Reshaping a nanobody against an alphaproteobacterial phosphohydrolase

A tyrosine on a beta strand, with leucines and arginines for neighbours, is the landmark of this site on a phosphohydrolase from Alphaproteobacteria. The binder is a 116-residue nanobody. Every structure and outcome here is computed, and no effect on binding has been measured.

Target sequence, possibly one domain of the protein: MDETQHKRPVPAAGVICFRGDDVLLIRRGAPPREGEWSLPGGRIEWGERAADAALRELREETGCEGEIVGLVDVVDGLLGERHYLLVDYAVRWTSGVPTAGDDAREARFAAPAELAGLGLWSETLRVIEAARALMR

Starting nanobody: EVQLVESGGGLVQAGGSLGLSCSASGLTFSRYNMGWYRQAPGKQREFVARINIDSNTNYADTVKGRFTISRDNAKNTVYLQMNSLKPEDTAVYYCSSYDLDDNAYWGQGTLVTVSS

Numbering runs sequentially along each chain, without an antibody scheme. The landmark is the target's Tyr84, and the site also takes in the stretches from Pro31 to Glu36, Leu78 to Arg82 and Gly119 to Ser122. Each step makes one or two swaps in the baseline, the best design so far, and is compared with it.

Step 1. T57L replaces a CDR2 threonine that only grazes the target's Gly119. The design ranks about the same, and the swap is not kept. Leu57 finds no lasting partner, so its extra hydrophobic surface probably has nothing to cover.

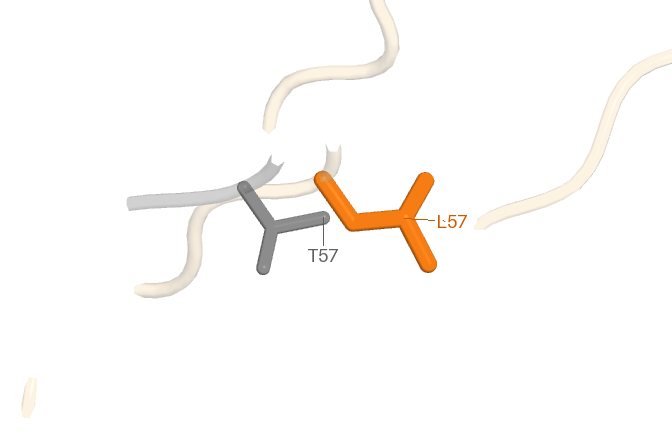
The T57L swap, with no target residue near enough to draw; close-ups show the old side chain in gray, the new in orange and target residues in blue. Dashes in these pictures mark polar contacts in a single prediction; the description keeps to bonds found in a majority of the models.

Step 2. Y59L, also in CDR2, removes a tyrosine with no steady hold on the target. The ranking is essentially unchanged, and Tyr59 stays. The leucine makes no steady contact either, as expected for a position outside the interface.

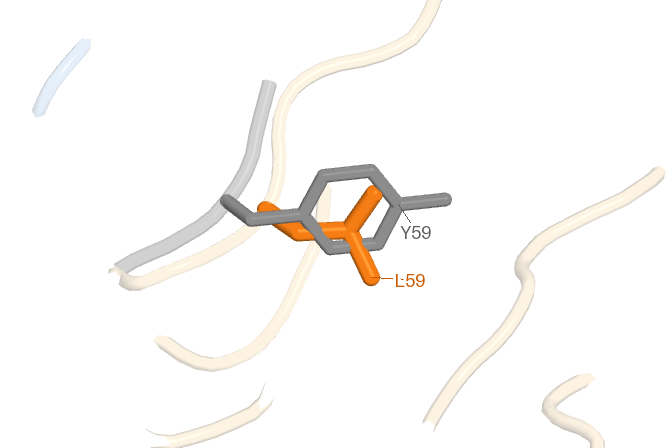
The Y59L swap, with no target residue close enough to be drawn.

Step 3. R31S and Y32V shorten two CDR1 residues together. Arg31 lies against the target's Leu78 and Gly80 and hydrogen-bonds to the backbone of Gly80 and Arg82, while Tyr32 rests on Gly80 and hydrogen-bonds to Glu81. The pair ranks worse and is dropped. No reliable binding mode emerges. The small side chains may fail to cover this turn, but the blame cannot be divided between them.

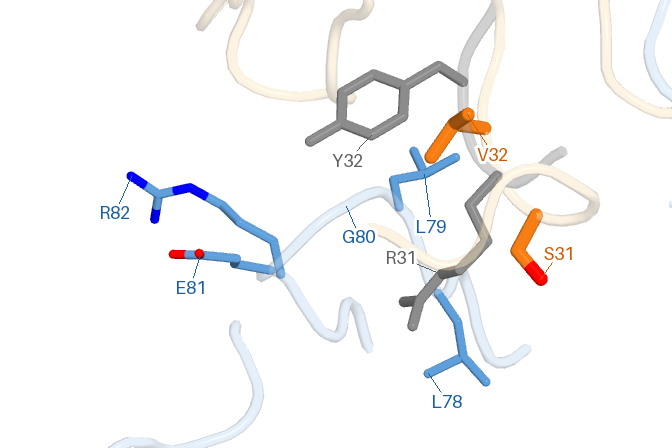
R31S and Y32V beside target residues Leu78 to Arg82.

Step 4. R31Y exchanges that same arginine for an aromatic ring, and N103D puts a charge on a CDR3 asparagine that just brushes the target's Arg82. This design ranks far worse and is discarded, again without a trustworthy placement on the target. Both variants lacking Arg31 suffer, which suggests it matters, though each carries a second swap.

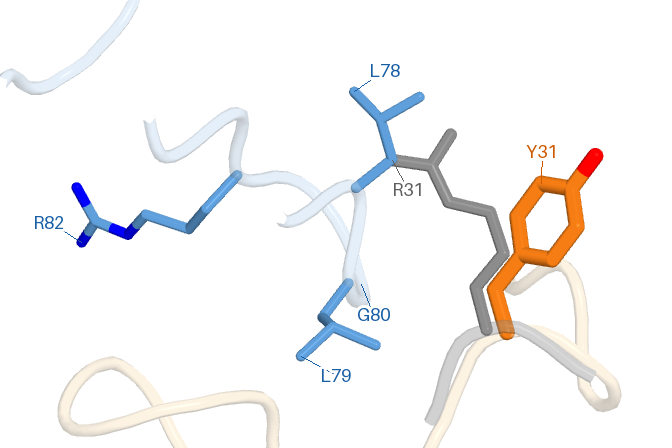
R31Y with the target's Leu78, Leu79, Gly80 and Arg82.

Step 5. D99A removes a CDR3 aspartate that forms a salt bridge with the target's Arg82. The result ranks better and becomes the baseline. Ala99 sits against the target's Leu79, which the binder's Arg31 now reaches too, although Ile53 loses its contact there. A methyl group probably suits this leucine better than a carboxylate, which is costly to strip of water. A salt bridge does not always repay that cost.

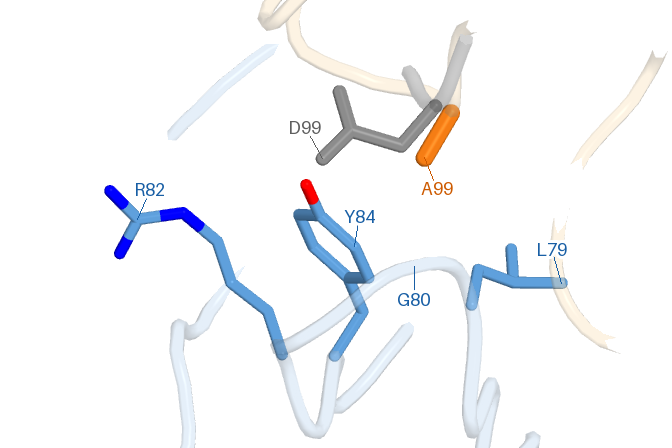
D99A among the target's Leu79, Gly80, Arg82 and Tyr84.

Step 6. T28H puts a histidine in CDR1 where the threonine has no steady target contact. The design ranks level with the baseline, so the swap is set aside. His28 does lie against the target's Glu81 and hydrogen-bond to it through both backbone and side chain. Water competes for such bonds on an exposed loop, which may explain why they bring no clear gain.

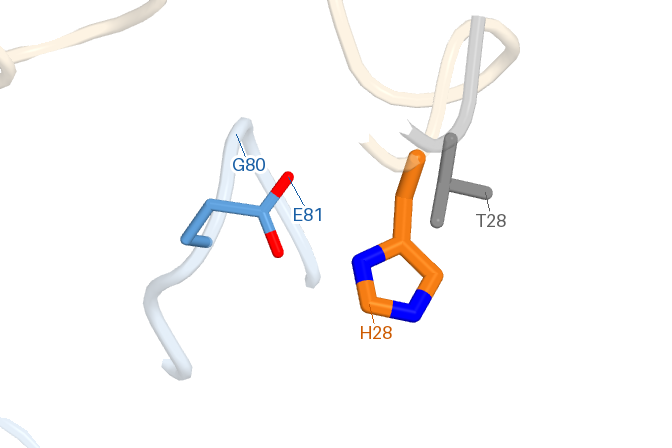
T28H next to the target's Gly80 and Glu81.

Step 7. Y98D replaces a CDR3 tyrosine that lies across the target's Pro32, Arg33 and Glu36. It ranks far worse, and the tyrosine stays. The model no longer settles on a credible complex. Aspartate probably cannot replace a ring stacked against proline and arginine, and it would bring a negative charge near Glu36.

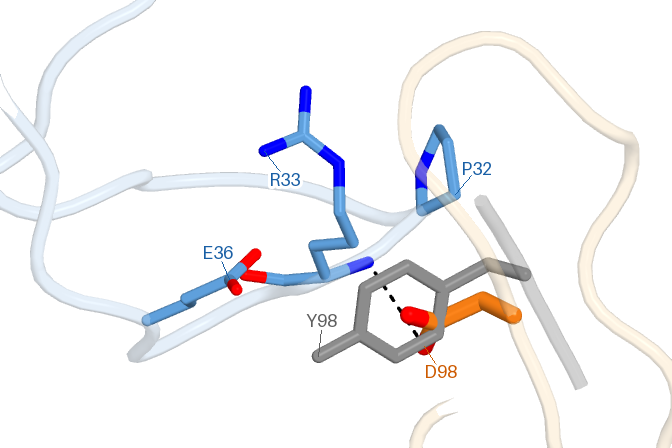
Y98D with the target's Pro32, Arg33 and Glu36.

Step 8. Y32Q changes, by itself this time, the tyrosine resting on the target's Gly80. The variant ranks worse and is rejected. Gln32 only skims Gly80 and Glu81. Glycine leaves its backbone open for a flat ring to lie on, and a flexible amide seems a poor substitute, as valine may have been in step 3.

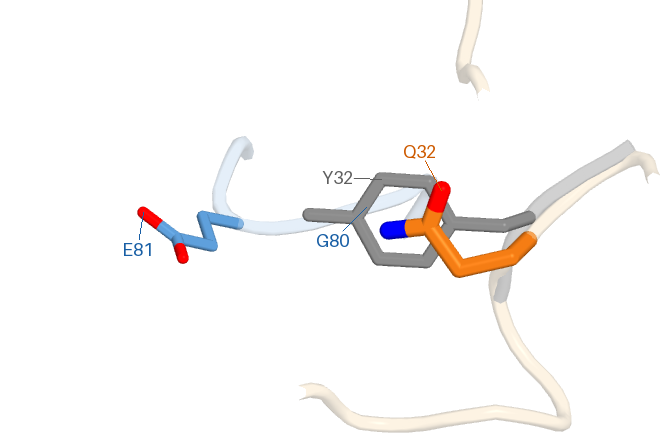
Y32Q beside the target's Gly80 and Glu81.

Step 9. D101E lengthens a CDR3 aspartate that pairs with the target's Arg43, leans on Tyr84 and hydrogen-bonds to that tyrosine through its own backbone. The ranking hardly moves, and Asp101 is retained. Glu101 gives up those contacts and pairs with the target's Arg82. With two arginines in reach, either acid can apparently find a partner.

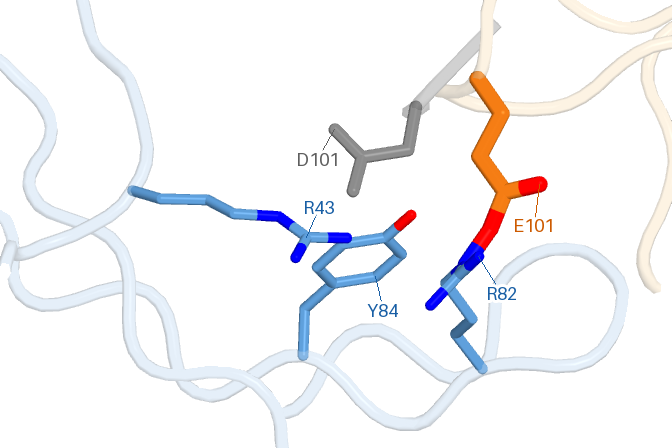
D101E with the target's Arg43, Arg82 and Tyr84.

Step 10. L100N makes a CDR3 position polar, where leucine presses on the target's Tyr84 and its backbone hydrogen-bonds to Arg33. This ranks worse, so the baseline stands. Asn100 keeps the backbone bond, adds a side-chain bond to Arg33 and touches Leu79 and Tyr84. The extra bond probably does not make up for placing an amide against a largely hydrophobic surface.

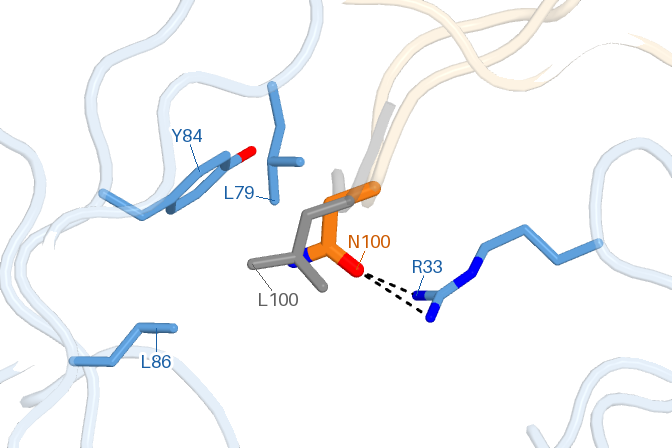
L100N among the target's Arg33, Leu79, Tyr84 and Leu86.

Step 11. D102W puts a large ring in CDR3 in place of an aspartate that has no steady target contact in this baseline. The design ranks worse and goes no further. Trp102 reaches the target's Asp103, but the binder's Tyr37, Tyr98 and Asp101 lose contacts with Pro32, Glu36 and Arg43, respectively. The bulk may unsettle the surrounding interface, and the swap also removes an acid near several target arginines.

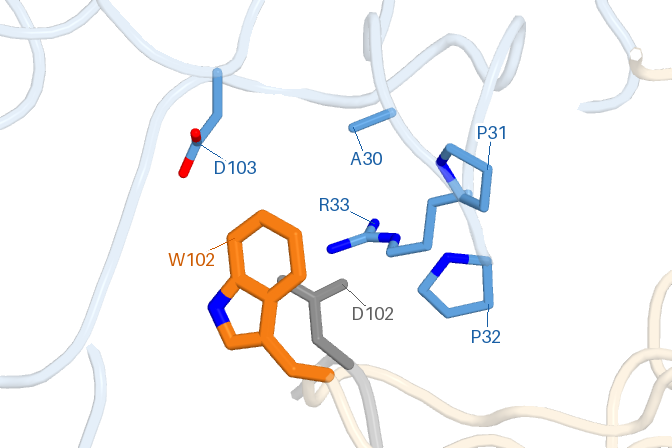
D102W with the target's Ala30 to Arg33 and Asp103.

Step 12. T28H returns, together with L100F. Thr28 has no steady partner, while Leu100 contacts the target's Tyr84 and, through its backbone, Arg33. The combination ranks better, and both swaps enter the baseline. His28 engages Glu81 as before, and Phe100 extends across the target's Tyr84 and Leu86. Only the phenylalanine separates this design from that of step 6, so it is the likely source of the gain, at least with His28 present. Its ring probably covers the hydrophobic strand surface more fully than leucine.

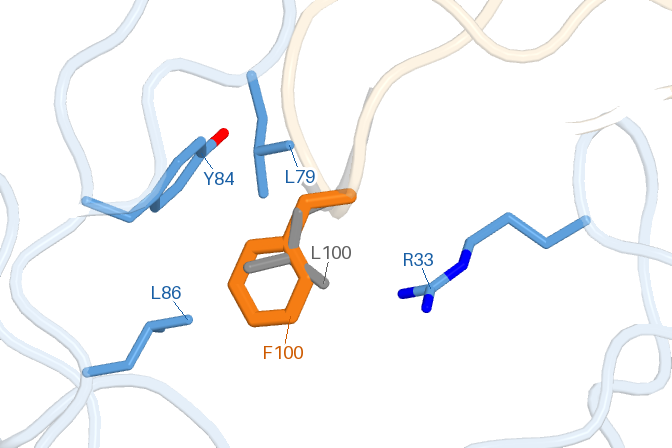
L100F among the target's Arg33, Leu79, Tyr84 and Leu86.

Step 13. Y98W enlarges the ring that lies on the target's Pro32, Arg33 and Glu36 and now also hydrogen-bonds to Glu36. It ranks far worse, leaving Tyr98 in place. Trp98 keeps that bond and the contacts with Pro32 and Arg33, so the local changes hardly explain the size of the loss. Farther off, the binder's His28 shifts from Glu81 to the backbone of Leu78 and Leu79, hinting that the larger ring alters how the nanobody sits.

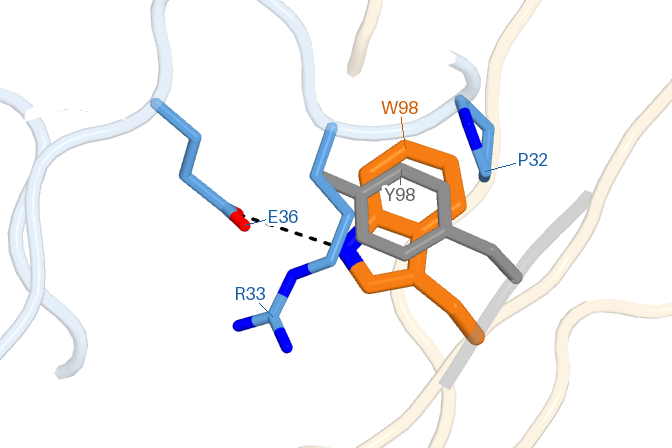
Y98W with the target's Pro32, Arg33 and Glu36.

Step 14. D54Q replaces a CDR2 aspartate that touches the target's Ser122 and hydrogen-bonds to its backbone and side chain. The design ranks better and takes over as the baseline. Gln54 preserves both bonds and also lies against the target's Trp121, while the binder's Ile53 loses Trp121 and Asn56 loses a bond to Leu120. A longer, neutral side chain plausibly serves both the serine and the indole without burying a charge.

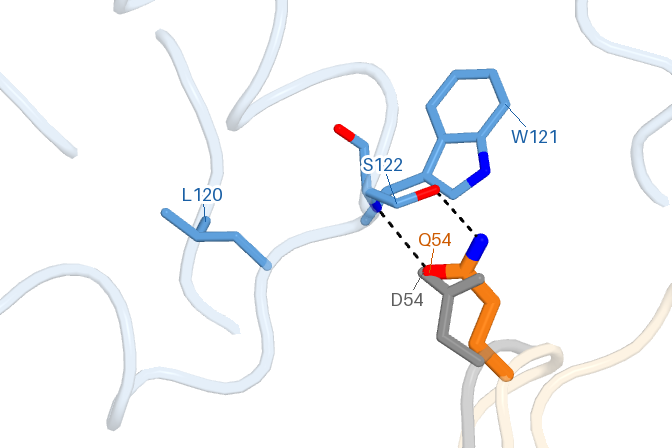
D54Q beside the target's Leu120, Trp121 and Ser122.

Step 15. F100V shrinks the residue that here spans the target's Leu79, Tyr84 and Leu86 and bonds to Arg33 through its backbone. The variant ranks far worse and is not kept. No dependable complex is predicted. Valine is hydrophobic but probably too short to bridge this patch, so alongside the asparagine and leucine results it suggests that position 100 needs both reach and nonpolar character.

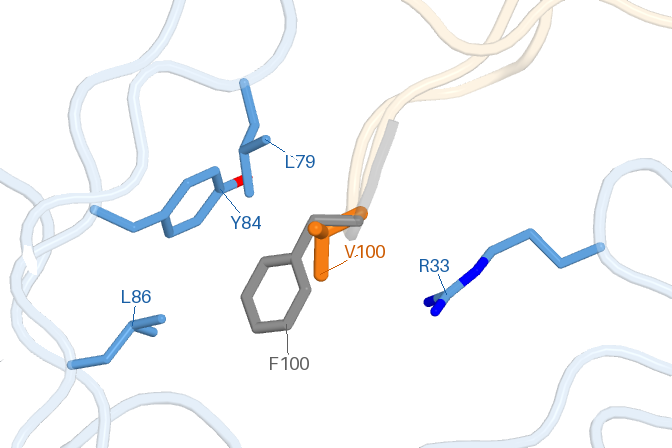
F100V among the target's Arg33, Leu79, Tyr84 and Leu86.

The best design is that of step 14, carrying T28H, D54Q, D99A and L100F. It ranks far better than the start in predicted binding, and its modelled interface is moderately confident.

Final nanobody: EVQLVESGGGLVQAGGSLGLSCSASGLHFSRYNMGWYRQAPGKQREFVARINIQSNTNYADTVKGRFTISRDNAKNTVYLQMNSLKPEDTAVYYCSSYAFDDNAYWGQGTLVTVSS

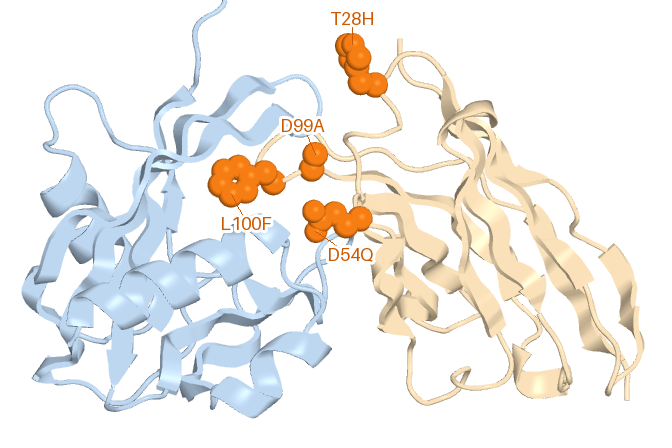
The whole final complex, with the target pale blue, the binder pale orange and the side chains that differ from the start as orange spheres.

The predictions favor a binder built around CDR3. They prefer tyrosine at 98 against the target's Pro32, Arg33 and Glu36, a small nonpolar residue at 99 against Leu79, and phenylalanine at 100 across Leu79, Tyr84 and Leu86. Either acid serves at 101, near the target's Arg43 and Arg82. In CDR1 they favor Tyr32 over the target's Gly80 and, less certainly, Arg31 alongside it, while His28 shows no clear benefit alone. In CDR2, glutamine at 54 suits the target's Trp121 and Ser122, and leucine at 57 or 59 makes little difference. The binder's framework residues Tyr37 and Trp106 cover the target's Pro31 and Pro32, but their importance is untested. The predictions argue against aspartate or tryptophan at 98, a return to aspartate at 99, a short or polar residue at 100, tryptophan at 102 and loss of the ring at 32.